The target was SatD from Bacillota.

Target sequence: MTYCTMICDICSSRKIKNREEIQYKIIDMLKEVNKKYNDIILSPFIVTLGDEWQGLLRYPCDYLNIINFFKKYIPDIKFYVGIGIGDVSIHNFELTVNQLDGPSFYRAREAIKLAKSINSPMIILFDDWDDI

Starting minibinder sequence: MKTKEQIIEMAKKMSPSTDISEEELEEILDLVAEVYKKKGINIDFENLSLKMIGFLVSAVYFYKKNGYDPDEILLVGVIKKPKN

Folding the sequences together gives this model.
């Protein structure tokens, strides 16, 4: 079964001077996105580390609508998007994204890492990176 | 080689709300080529996988539809990872 893991991370987060305010805004944003798009979100978006957030989506789905939601909610904040398309090792969808594993998650990790290293706004991986 | 119908179908598989005609596909592909040319890259769609072209088309369509800057889109997902 194929799924869509999405990881987002703020560009140049160490240079943001109102950091705490932005963290609260991201937390509120994730509450709203998880509510609005609950029909395609399998595991809720949560903050995973600092200025990074992650969620698990159905595939296929209109994942760009979720990115658009984030862009509208935080229009002055640039962020990278890493997307991994693949299977997951799912024991329980009610678990947080921190408990998920598998190709979808691994590819999303590689995608966000690549996006940051080449300064690309969004990377999507649907095969192992060496296959591209 | 890849057909316009194959590309449209792949773009819709990656983002189901992608509803483009063959004429719109031509416009999107021209836009992709133009933006990459500005960055010094002559993109060759024959060398990209159908999945990569489908991703580019769906993303460009979405950004165009929402009035976002195409230059923001086209750094996404086209750069091959160097072999070690």
């Amino acid at each position: 079964m194929t799924y869509c893991t999405m990881i987002c991370d703020i560009c140049s987060s160490r240079k943001i001077k109102n950091r705490e305010e932005i963290q609260y805004k991201i937390i509120d944003m994730l509450k709203e996105v998880n509510k609005k798009y609950n029909d395609i979100i399998l595991s809720p978006f949560i903050v995973t580390l600092g200025d990074e957030w992650q969620g698990l989506l159905r595939y296929p789905c209109d994942y760009l609508n979720i990115i658009n939601f984030f862009k509208k909610y935080i229009p002055d904040i640039k962020f990278y998007v890493g997307i991994g398309i693949g299977d997951v090792s799912i024991h329980n969808f009610e678990l947080t994204v921190n408990q998920l594993d598998g190709p979808s998650f691994y590819r999303a990790r590689e995608a966000i890492k690549l996006a940051k290293s080449i300064n690309s706004p969004m990377i999507i991986l649907f095969d192992d990176w060496d296959d591209i | 080689m890849k057909t316009k119908e194959q590309i449209i179908e792949m773009a819709k598989k990656m983002s189901p709300s992608t509803d483009i005609s063959e004429e719109e596909l031509e416009e999107i592909l021209d836009l992709v080529a133009e933006v990459y040319k500005k960055k010094g890259i002559n993109i060759d769609f024959e060398n990209l996988s159908l999945k990569m072209i489908g991703f580019l088309v769906s993303a460009v369509y979405f950004y165009k539809k929402n009035g976002y800057d195409p230059d923001e889109i086209l750094l996404v997902g086209v750069i091959k990872k160097p072999k070690n």

All structures and outcomes here came from computed predictions, and no affinity was measured.

The first design carried G77L/K80Y. G77, in the binder's strand, shared a backbone hydrogen bond with target M122, while loop residue K80 had no steady partner. The design ranked worse than the starting baseline. Y80 lay against target L125 and F126, but L77 lost the backbone bond, suggesting that the added packing could not make up for disturbed strand pairing.

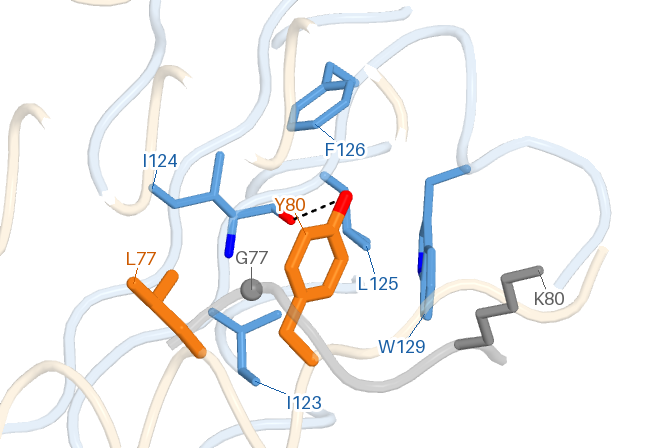
G77L/K80Y near target I123 to F126, with the old binder laid onto the new pose, old side chains gray, new ones orange and target residues blue. Here and below, any dashes link polar atoms that lie close in one sampled model; a bond that most other predictions lack is treated as absent in the text.

K13Q/S17P changed a first-helix lysine that grazed target Y59 and P60, and a loop serine that hydrogen-bonded to target D62 through both backbone and side chain. It was predicted to be severely damaging. No reliable pose emerged, but proline has neither a backbone NH nor a hydroxyl, so it probably could not hold D62.

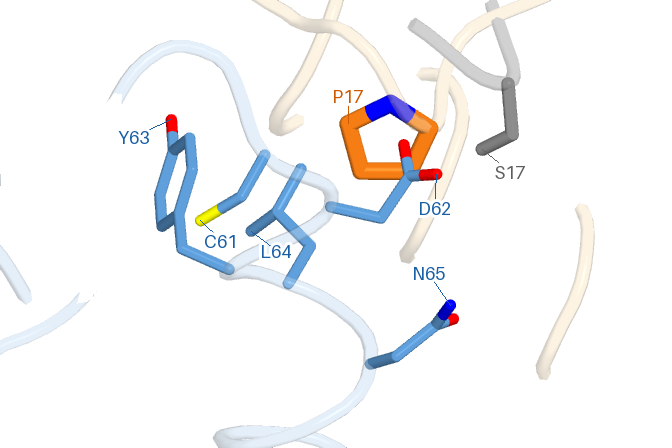
S17P laid onto the earlier pose, beside target C61 to N65.

In M52Q/I79N, the edits fell on the third helix, where M52 brushed target F126 and I132, and on a loop, where I79 brushed target I118. The ranking hardly moved, and the baseline stayed. Q52 just reached target F126, and N79 target L125 and W129. Such marginal contacts apparently left room for polar replacements.

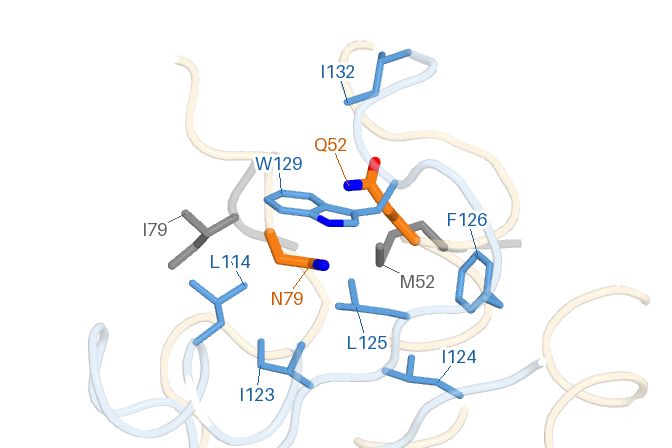
M52Q/I79N with target L125, F126, W129 and I132.

K13T/S17V again replaced the lysine near target Y59 and P60 and the serine bonded to target D62. This design ranked worse and could not be placed with confidence. Valine, like proline, lacks the hydroxyl, which hinted that the bond to D62 mattered, although position 13 changed both times.

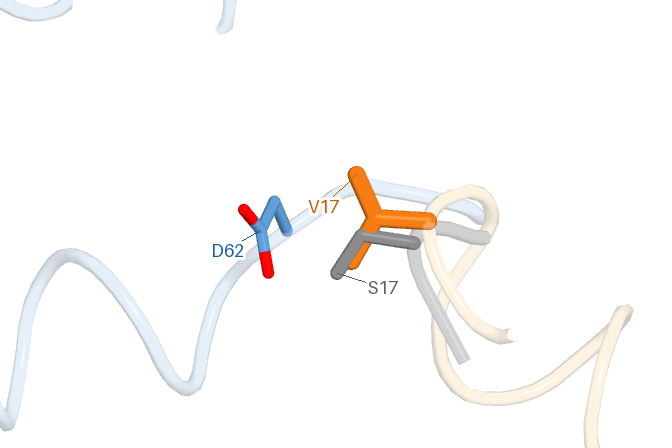
S17V next to target D62.

K13L/Y63E paired an edit of the same peripheral lysine with one in the third helix, where binder Y63 rested against target K71. The pair was predicted to be damaging. L13 only skimmed target P60, and E63 scarcely met K71. An opposite charge seemed a poor substitute for a ring lying against the lysine.

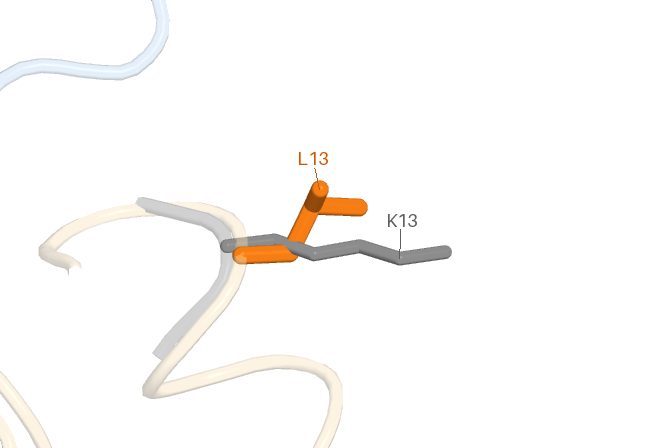
K13L, with no target residue near enough to be drawn.

Y63L/K80R exchanged that ring on target K71 for leucine, and the unengaged K80 for arginine. It ranked worse than the baseline. Without a trustworthy pose the contacts could not be read, but loss of the aromatic surface was again a plausible cause.

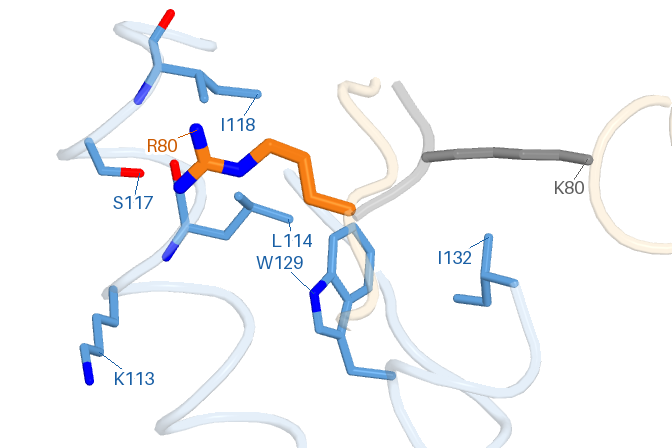
K80R laid onto the earlier pose, with target L114, I118, W129 and I132.

K80R/K81R altered neighboring loop lysines, of which only K81 had a steady partner, target W129. The edits were predicted to be tolerated but were not kept. R80 settled against target W129 and I132, while R81 touched them only lightly, so one contact may simply have replaced another. This also made Y63L the likelier culprit in the preceding design.

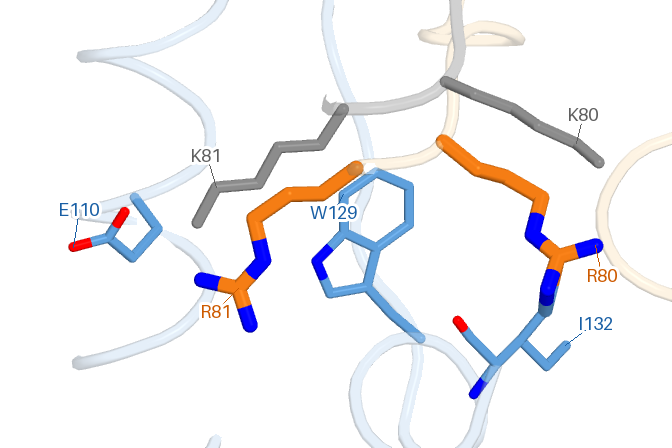
K80R/K81R near target E110, W129 and I132.

F55M/F62Y changed two rings on the third helix: F55 covered target M122, I124 and F126, and F62 met target L64, N65 and N68. The design ranked worse. Y62 kept its partners and added a hydrogen bond to N65, whereas M55 no longer reached M122. Flexible methionine may have fitted the hydrophobic patch less well, though neither edit was tested alone.

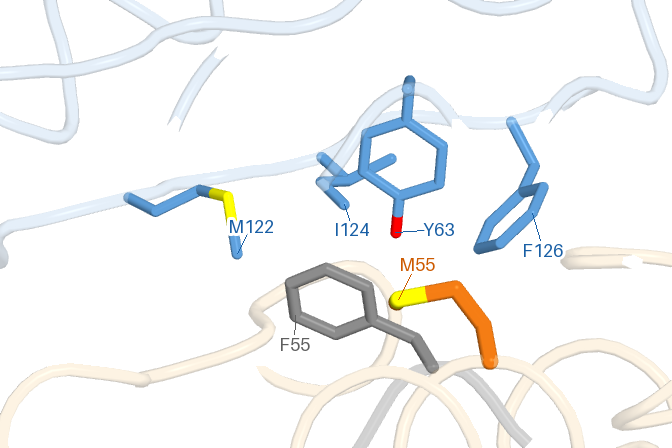
F55M among target Y63, M122, I124 and F126.

Next came Y63R/L75Y, replacing the binder tyrosine on target K71 and a strand leucine on target P121. It was predicted to be damaging, and its pose was uncertain. Arginine would have put a positive charge beside K71, and every design lacking binder Y63 had now fallen behind, consistent with a need for its ring.

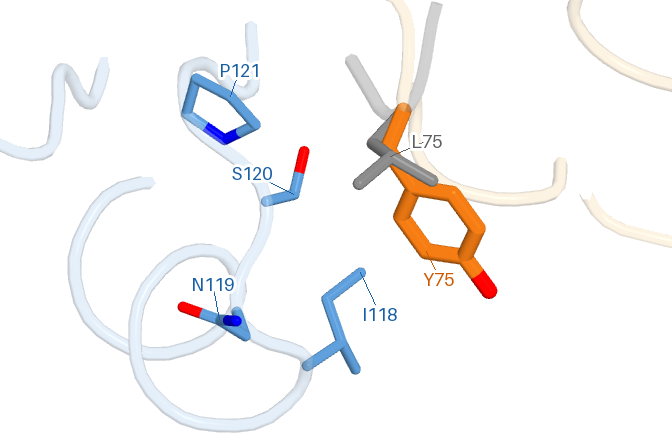
L75Y laid onto the earlier pose, beside target I118 to P121.

M14K/V76A edited two hydrophobic contacts, first-helix M14 on target F126 and strand residue V76 on target M122. It ranked far worse, with no dependable pose. A charge facing a nonpolar patch could have been costly, as could alanine's smaller surface and weaker preference for strands.

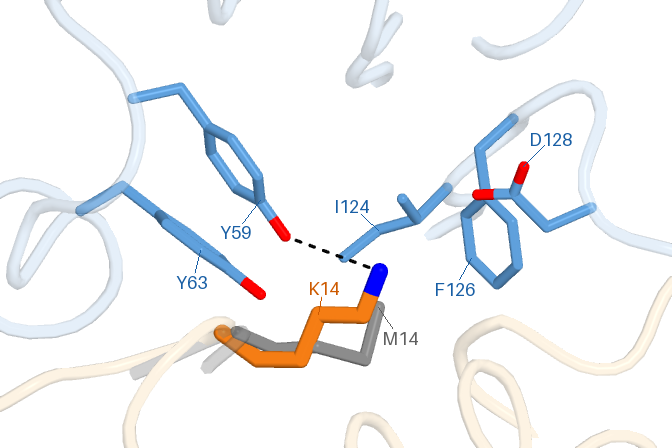
M14K with target Y59, Y63, I124, F126 and D128.

M14V/G77V put valine in place of both the methionine on target F126 and the glycine paired with target M122. This design ranked far better and became the baseline. V14 lightly touched target Y59, P60, C61 and Y63. V77 packed against target I123 and made its backbone bond with target I124, a shift in how the strands lined up. Binder S49 and N66 gained hydrogen bonds to target D128 and N68, respectively, while binder S15 lost its bond to target D62. Valine branches at its beta carbon and favors strands more than glycine or leucine does, which may explain the new pairing, but the credit could not be divided between the edits.

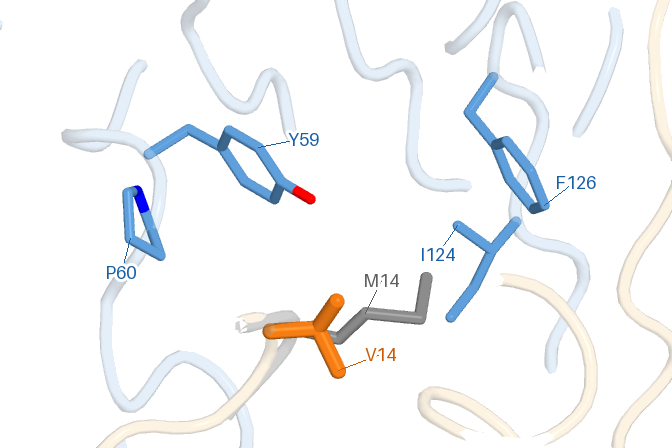
M14V with target Y59, P60, I124 and F126.

On this baseline, V77I/K81D changed the valine on target I123 and I124 and a lysine now close to the like charge of target R107. It ranked about the same and was not carried forward. I77, also beta-branched, preserved the strand contacts, and D81 formed a salt bridge with R107. That bridge brought no evident gain, perhaps because water competes well for charges on a loop.

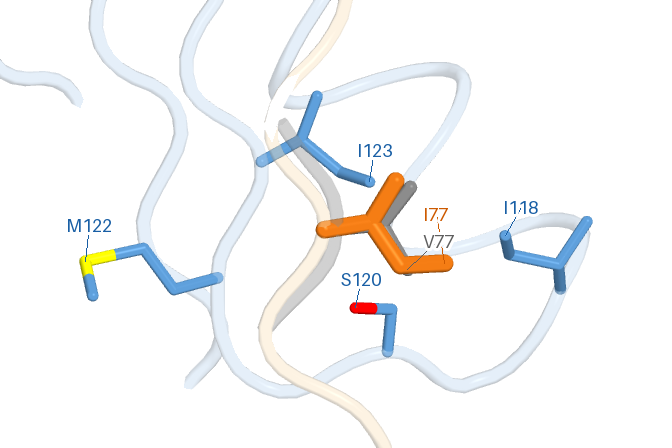
V77I beside target I118, S120, M122 and I123.

V14L/L75F enlarged V14, at the edge of target Y59 and its neighbors, and L75, which made a backbone hydrogen bond to target S120. The combination was predicted to be severely damaging. L14 packed against target Y59, binder F55 lost its own contact there, and F75 only grazed target S120 and M122 to I124. Extra bulk at either site may have unseated the helix or the strand.

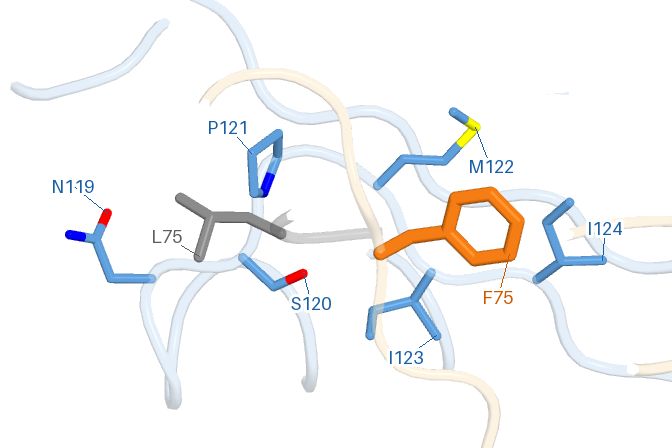
L75F along target N119 to I124.

I79N/K80E lay in the loop after the strand, where I79 now leaned on target L125 and K80 on target D128. The design ranked better, and both edits entered the baseline. N79 brushed target F126 to D128, and E80 brushed target W129. Binder K51 gained a hydrogen bond to the backbone of target D130, while binder N66 lost its bond to target N68. The light local contacts did not explain the gain, though the more polar loop may have settled differently. I79N had earlier appeared in a neutral design, so context probably mattered.

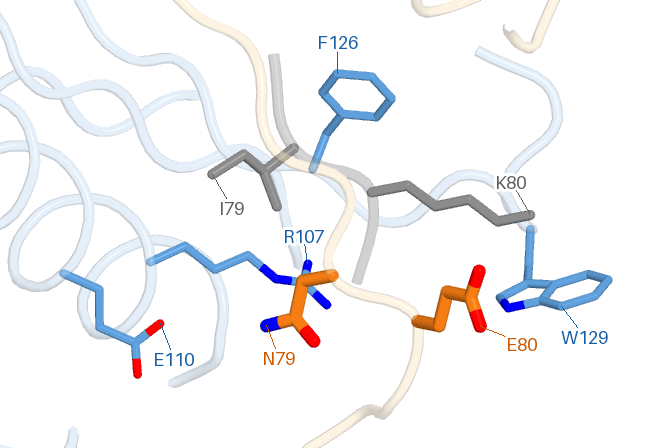
I79N/K80E near target R107, E110, F126 and W129, with the old binder laid onto the new pose.

V14E/K51W changed the valine near target Y59 and a third-helix lysine that lay on target F126 and I132 while bonding to the target backbone at D127, D130 and I132. It ranked far worse and yielded no convincing pose. Tryptophan could hardly reproduce an amino group's bonds to several carbonyls, and a charge at position 14 had again accompanied a large loss. Either could have been responsible.

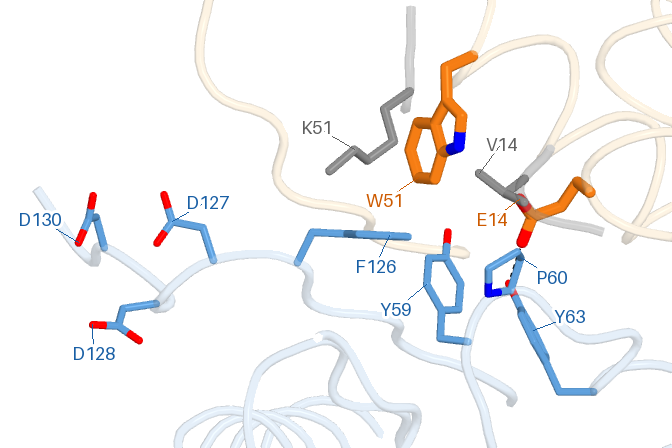
V14E/K51W with target Y59, P60, F126, D127 and D130.

K51M/Y68E replaced that same lysine and binder loop residue Y68, which hydrogen-bonded to target N68 and packed against target N68 and K71. These edits were predicted to be damaging. M51 retained only the contact with target F126, and E68 traded the tyrosine's contacts for a salt bridge to K71. One ion pair apparently did not repay the lost hydrogen bonds and packing.

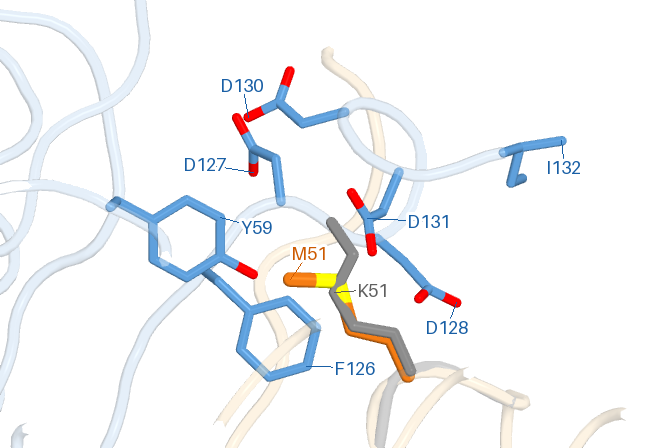
K51M beside target F126, D127, D128, D130 and I132.

F45Y/F55L involved a loop phenylalanine with no steady target contact and the third-helix ring now covering target Y59, Y63, I124 and F126. The pair was predicted to be advantageous and was kept. Y45 still had no steady partner, while L55 nestled against target I85 and F126. Binder E72 and L74 gained backbone bonds with target M122, and binder K51 gained a bond to the backbone of target D128. Leucine, smaller than phenylalanine and less flexible than methionine, may have let the binder seat more closely, although an indirect contribution from Y45 could not be excluded.

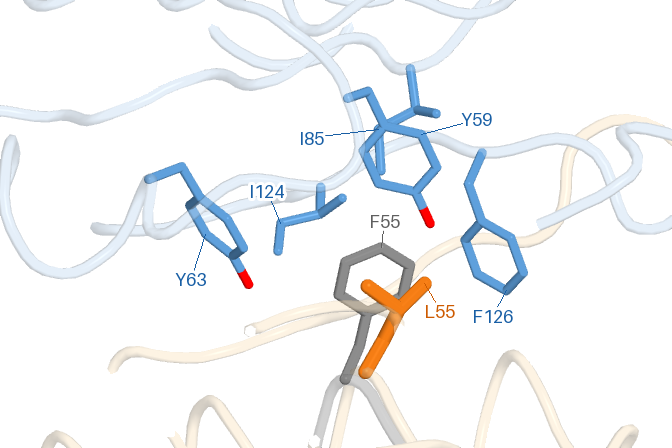
F55L among target Y59, Y63, I85, I124 and F126.

The best design overall carried M14V/F45Y/F55L/G77V/I79N/K80E. It ranked far better than the start, and its interface was predicted with confidence.

Final sequence: MKTKEQIIEMAKKVSPSTDISEEELEEILDLVAEVYKKKGINIDYENLSLKMIGLLVSAVYFYKKNGYDPDEILLVVVNEKPKN

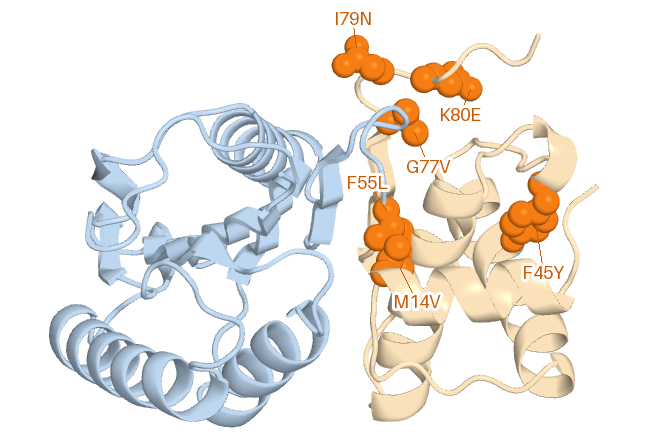
The whole final complex, with the target pale blue, the binder pale orange and side chains that differ from the start as orange spheres.

Taken together, the predictions favored a binder that paired its backbone with target M122 to D128, finally through binder E72, L74, V76, V78 and N79. The strand suited hydrophobic side chains, with valine or isoleucine at 77. Alongside it, the favored binder had a compact, uncharged residue at 14, leucine at 55 against target I85 and F126, and lysine at 51 to donate hydrogen bonds to the backbone of the target's tail. It also kept S17 bonded to target D62, aromatic rings at 62, 63 and 68 against target L64, N68 and K71, and acidic E72 opposite that lysine.

The predictions disfavored designs with charge or added bulk at binder position 14, an aromatic ring at 75, alanine at 76, leucine at 77, or loss of S17 or K51. Because edits came in pairs, these single-position preferences remained inferences. The models also argued against trading the binder's tyrosines at 63 and 68 for charged residues, even when a salt bridge to the target resulted.